Substitutions at the interface between a nanobody and a winged helix-turn-helix protein

The binder covers a surface made of a long loop, rich in hydrophobic and acidic side chains, and parts of neighbouring helices, with basic residues along one edge. This surface belongs to a winged helix-turn-helix domain-containing protein from the Terrabacteria group, and the sequence may represent just one domain. Every structure and binding outcome here comes from computation, and none has been measured.

Target sequence: MLTVGDLTLDPATRAVARGGEPIALRPKEHALLELFMRRPGEVLERAEILDKVWDLHFDGMSNVVDSHVKSLRSKIGKDKIETVWRVGYRLLP

Starting nanobody sequence: DVQLQASGGGSVQAGGSLRLSCVASQNIFPIMVSGWYRQVPGSQRERVALIRGDRISYAGSVEGRFTISRDNAKNSIYLQMNNLKPEDSAVYYCRAVDDYDYWGQGTQVTVSS

Numbering is sequential along each chain and follows no antibody scheme. Substitutions are always in the binder, and each mutant is made from, and compared with, the best design so far.

At the start, the binder's V33 in CDR1, L50 in CDR2 and V97 in CDR3 lie against the target's L56, F58 and M61. In CDR3, R95 and D98 form hydrogen bonds to the target's backbone around W54, while D99 and D101 form salt bridges with the target's R26 and K28, respectively.

If V to L at position 33, R to Q at position 55 and V to L at position 97 are introduced together, the starting design is predicted to remain the better binder. Both valines touch the target's L56, while the CDR2 arginine only grazes its loop. The mutant cannot be placed reliably. Longer leucines may crowd the target's L56, but no substitution is tested alone.

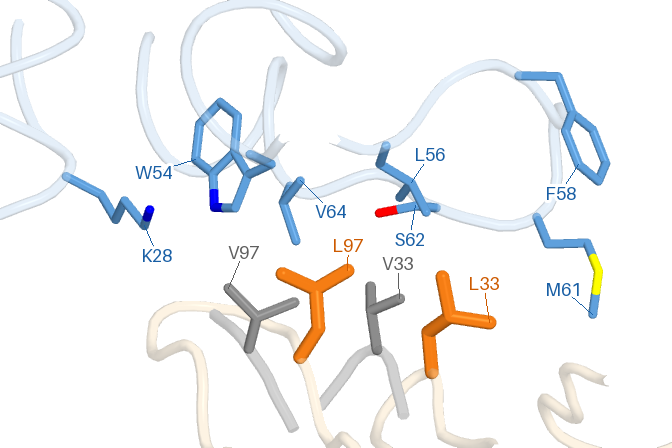
V to L at positions 33 and 97 near the target's L56, F58 and M61, with old side chains gray, new ones orange and target residues blue. Dashes in these pictures mark polar contacts in a single prediction; a bond that most other predictions lack is treated as absent in the text.

The mutant with R to D at position 52, in CDR2, likely binds more tightly, according to the prediction. The arginine lies against the target's M61 and V64 and hydrogen bonds to N63. The aspartate instead touches F58 and bonds to S62 and the backbone of N63. The binder's R55 also gains hydrogen bonds to the target's N63 and M61 backbone, suggesting that a shorter, acidic side chain lets CDR2 settle more favorably. This becomes the best design so far.

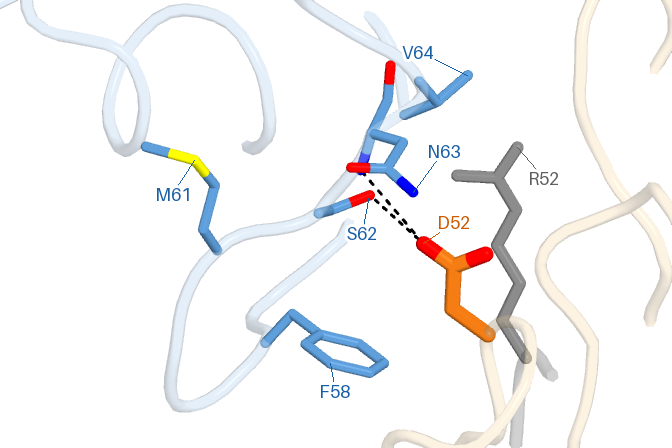
R to D at position 52 beside the target's F58, M61, S62, N63 and V64.

From what the model says, combining S to G at position 57 with Y to F at position 58 likely diminishes binding. The CDR2 serine rests on the target's F58 and hydrogen bonds to D59, whereas glycine barely reaches F58. The tyrosine's faint contact with D59 also disappears. These losses may outweigh the new salt bridges from the binder's R47 to the target's D51 and D55.

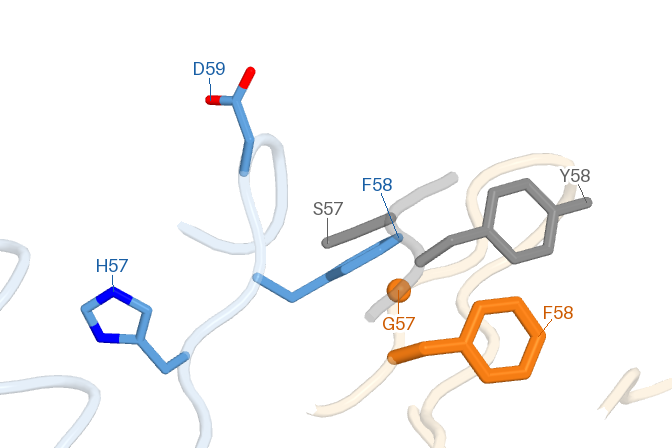
S to G at position 57 and Y to F at position 58 near the target's H57, F58 and D59.

The binder is next altered by V to A at position 33 and R to Y at position 95, and its predicted grip loosens greatly. No dependable pose emerges. Alanine offers less surface to the target's L56 and V64, and tyrosine is unlikely to reproduce the arginine's hydrogen bonds to the backbone of W54 and D55. Either change could be responsible.

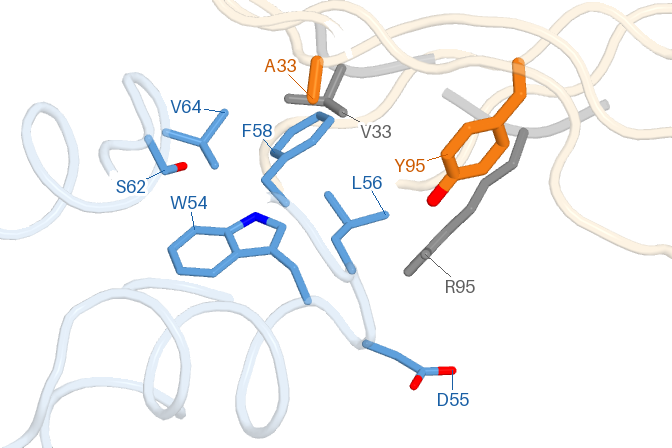
V to A at position 33 and R to Y at position 95 near the target's W54, D55, L56 and V64.

With D to I at position 99, the best design so far is expected to remain much the stronger binder. The aspartate pairs with the target's R26 and hydrogen bonds to H68, and an isoleucine side chain can do neither. The mutant's placement is uncertain, but this lone substitution suggests that these polar contacts outweigh any repulsion from the target's nearby E29.

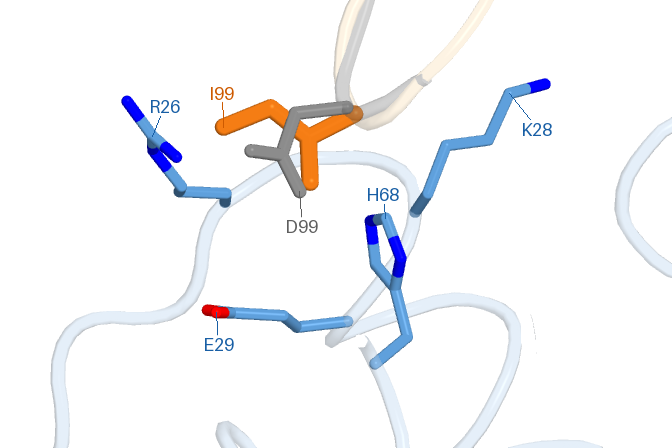
D to I at position 99, laid onto the earlier design's pose, near the target's R26, K28, E29 and H68.

A mutant combining G to D at position 53, S to A at position 57 and D to G at position 98 is predicted to bind far more loosely. Position 53 has no steady contact beforehand. Alanine removes the hydroxyl beside the target's D59, and glycine may make the backbone that bonds to W54 too flexible. Without a trustworthy pose, both explanations remain tentative.

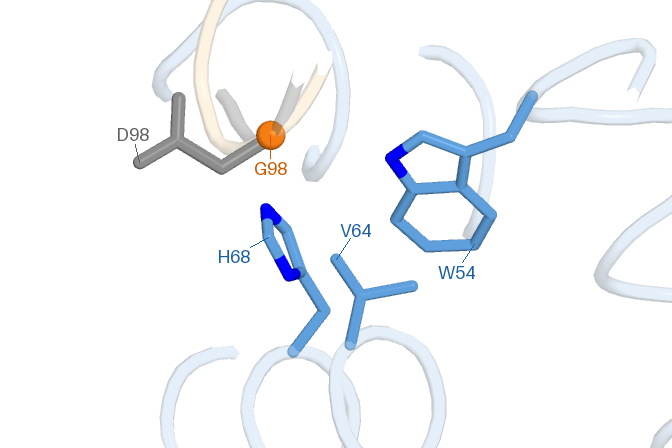
D to G at position 98 near the target's W54, V64 and H68.

The model indicates that D to P at position 99, Y to G at position 100 and D to E at position 101 together diminish binding greatly. It finds no convincing arrangement for the complex. The charge facing the target's R26 is removed again, along with the ring against P27, while position 101 has no steady contact to lose. Proline and glycine could also reshape CDR3.

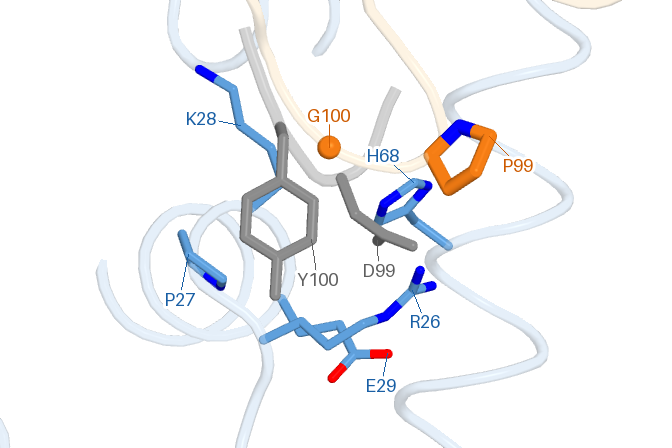
D to P at position 99 and Y to G at position 100 near the target's R26, P27, K28 and H68.

Changing R to N at position 95 and Y to P at position 100 loosens the modelled grip and leaves the pose unresolved. Asparagine is probably too short to reach the backbone of the target's W54 and D55 as arginine does. Proline, however, both replaces the ring beside P27 and constrains CDR3, so the cause is not isolated.

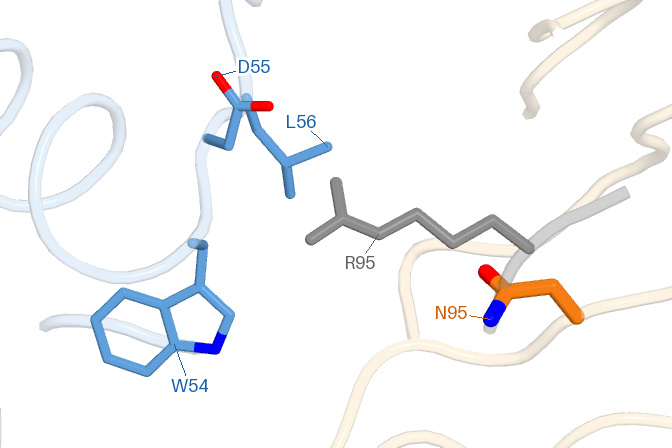
R to N at position 95 near the target's W54, D55 and L56.

If Y to G at position 58 accompanies D to G at position 98, the best design so far keeps its predicted advantage. The tyrosine only brushes the target's D59, and the aspartate bonds to W54 through its backbone. Little side-chain contact is therefore at stake, and the lack of a reliable pose may reflect added flexibility in the binder's loops.

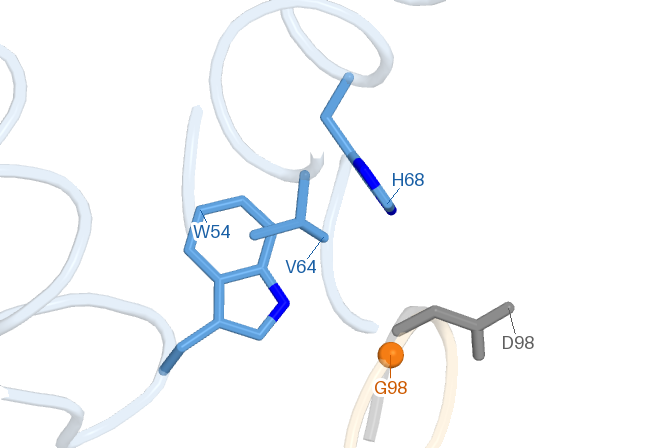
D to G at position 98 beside the target's W54, V64 and H68.

The mutant carrying V to L at position 33, L to H at position 50 and I to L at position 56 is computed to bind much more loosely. Its orientation is undetermined. Positions 33 and 50 both meet the target's L56, and position 50 also covers F58, which position 56 scarcely reaches. Polar histidine plausibly suits this hydrophobic patch poorly, although the leucines may contribute.

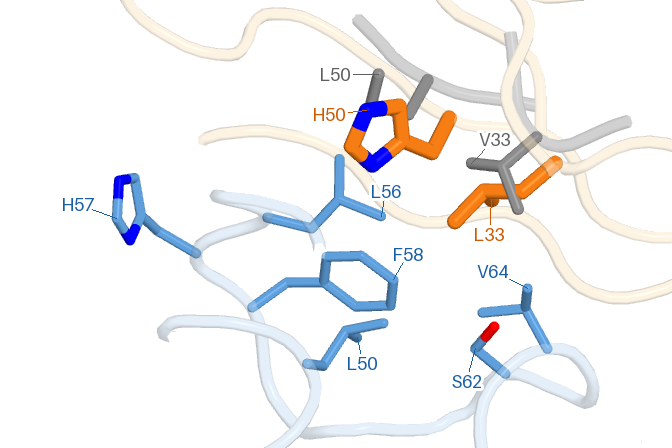
V to L at position 33 and L to H at position 50 near the target's L56, H57, F58 and V64.

According to the model, V to L at position 97 with D to Y at position 98 likely diminishes binding sharply. The valine's contact with the target's L56 adjoins the aspartate's backbone bond to W54, and enlarging both residues may disturb this stretch of CDR3. No credible pose is available to show which matters more.

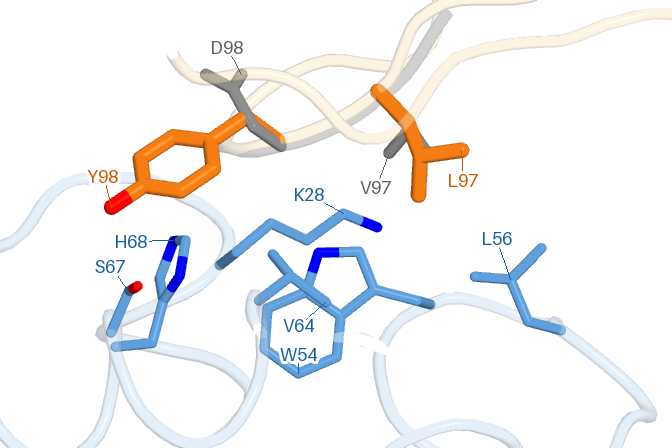
V to L at position 97 and D to Y at position 98 near the target's W54, L56, S67 and H68.

When the binder is altered by D to N at position 98, its predicted grip stays about the same. The backbone hydrogen bond to the target's W54 persists, although the binder's R55 loses its bond to the target's N63. Negative charge thus seems unnecessary at position 98. The substitution is not carried forward.

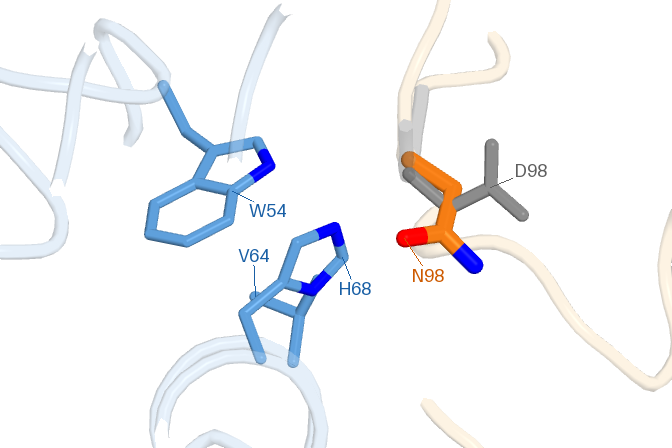
D to N at position 98 near the target's W54, V64 and H68.

With V to I at position 33 and Y to A at position 100, the best design so far is predicted to be outperformed by a wide margin. Isoleucine keeps the contacts with the target's L56 and V64 and adds F58, while alanine gives up P27. The binder's framework R47 trades its bond to the target's H57 backbone for salt bridges with D51 and D55, and the binder's D52 loses its hydrogen bonds. Fuller hydrophobic packing or a less bulky CDR3 could explain the gain. Both substitutions are carried forward.

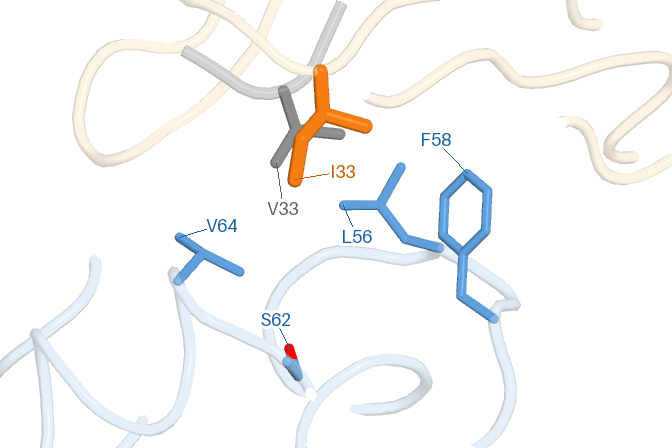
V to I at position 33 near the target's L56, F58, S62 and V64.

A mutant with I to P at position 33, I to L at position 56 and D to W at position 98 is expected to bind more tightly. Proline touches only the target's L56, and the new leucine remains marginal to F58. Tryptophan preserves the backbone bond to W54 and spreads across N63, V64, S67 and H68, plausibly burying more helical surface. The binder's D99 loses its bond to the target's H68 but gains a backbone bond with K28. This mutant becomes the best design so far.

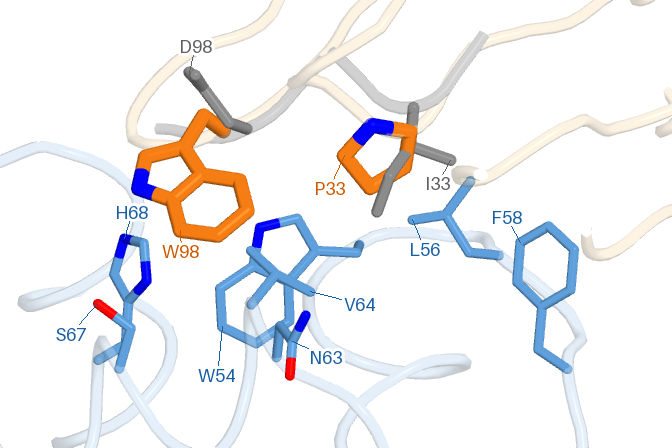
D to W at position 98 and I to P at position 33 near the target's W54, L56, N63, V64, S67 and H68.

The prediction for D to V at position 99 is that binding diminishes greatly. Valine still touches the target's R26, but the salt bridge and the backbone bond with K28 vanish, and the binder's W98 loses the target's S67. As with isoleucine, hydrophobic contact appears unable to replace the charge pair.

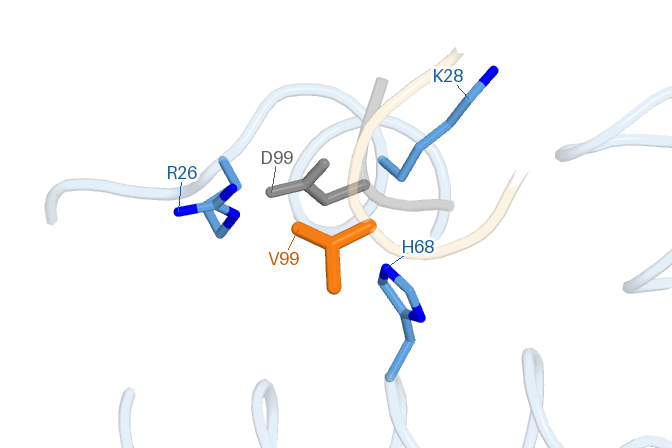
D to V at position 99 near the target's R26, K28 and H68.

Introducing D to S at position 52, R to Y at position 55 and V to S at position 97 loosens the computed grip severely. The aspartate and arginine both contact the target's F58, the arginine bonds to the backbone of D59 and M61, and the valine lies against W54 and L56. Disturbing CDR2 and CDR3 together may explain why no reliable pose is found.

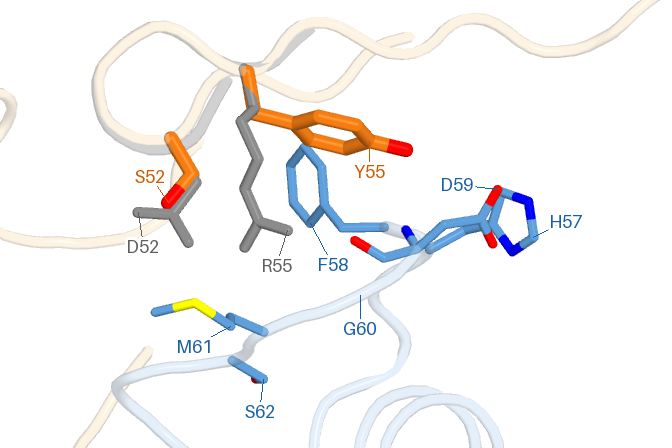
R to Y at position 55 and D to S at position 52, laid onto the earlier design's pose, near the target's F58, D59 and M61.

If P to I at position 33 is applied alone, the best design so far is predicted to stay ahead. Isoleucine regains the target's F58 and V64 alongside L56, yet the binder's W98 loses the target's S67. More contact at position 33 is therefore not necessarily better. With tryptophan present, proline may leave more room or hold CDR1 in a more suitable shape.

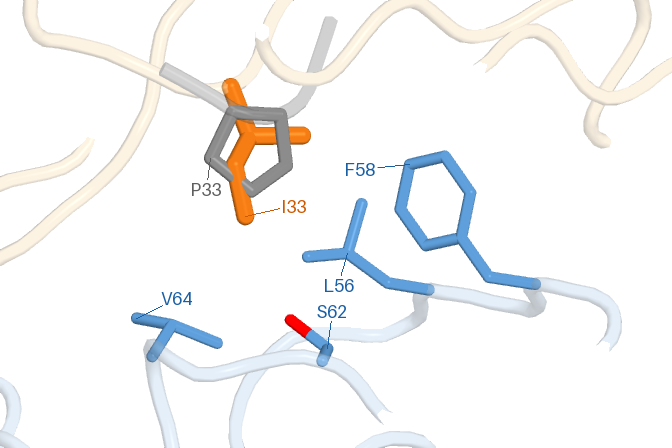
P to I at position 33 near the target's L56, F58, S62 and V64.

The mutant with P to S at position 33 likely binds more loosely, as modelled. Serine touches the target's L56 as proline does, but the binder's W98 again loses the target's S67. Because a small residue also falls short, room alone does not explain the preference, and proline's rigid, nonpolar ring may be what matters.

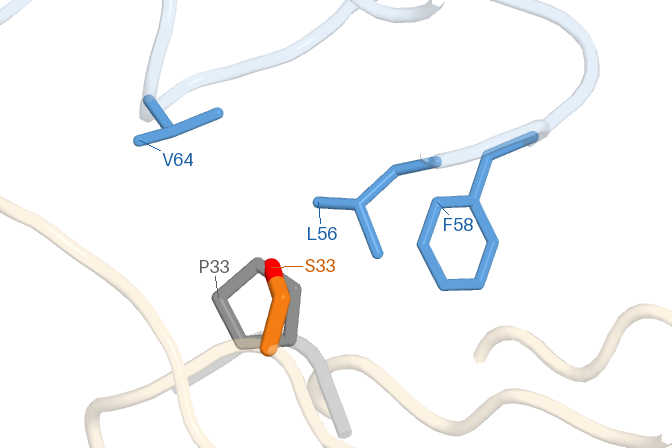
P to S at position 33 near the target's L56, F58 and V64.

The best design overall carries V to P at position 33, R to D at position 52, I to L at position 56, D to W at position 98 and Y to A at position 100. It is predicted to bind far better than the starting nanobody, and its interface is modelled with confidence.

Final nanobody sequence: DVQLQASGGGSVQAGGSLRLSCVASQNIFPIMPSGWYRQVPGSQRERVALIDGDRLSYAGSVEGRFTISRDNAKNSIYLQMNNLKPEDSAVYYCRAVWDADYWGQGTQVTVSS

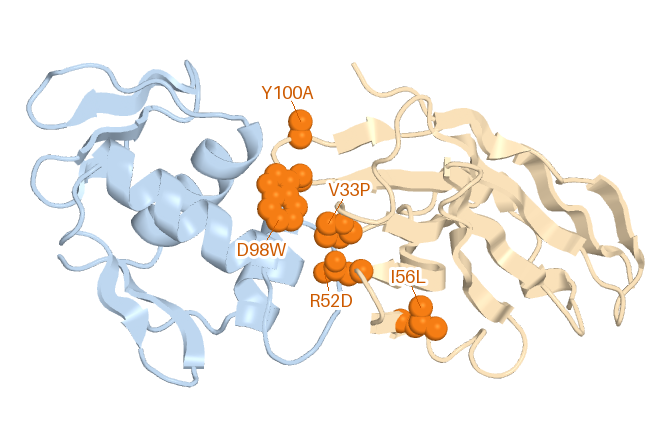
The whole final complex, with the target pale blue, the binder pale orange and side chains that differ from the start as orange spheres.

The predictions favor a binder that surrounds the target's L56 and F58 with close-fitting nonpolar side chains, here P33, L50 and V97, and covers the surface from N63 to H68 with W98. Proline is preferred to isoleucine or serine at position 33 when that tryptophan is present. Around this core, they favor aspartate at binder position 99 facing the target's R26, and aspartate over arginine at position 52. The binder's R47 pairs with the target's D51 and D55, its D101 pairs with K28, and its Y37, R55, S57 and R95 hydrogen bond to the target's backbone, although none of these is tested alone. Position 100 needs no aromatic ring.

The clearest things to avoid are isoleucine and valine at position 99. Replacing the binder's L50, S57, R95 or V97, or placing glycine at position 98, is also disfavored in the predictions, but that evidence comes only from combined substitutions.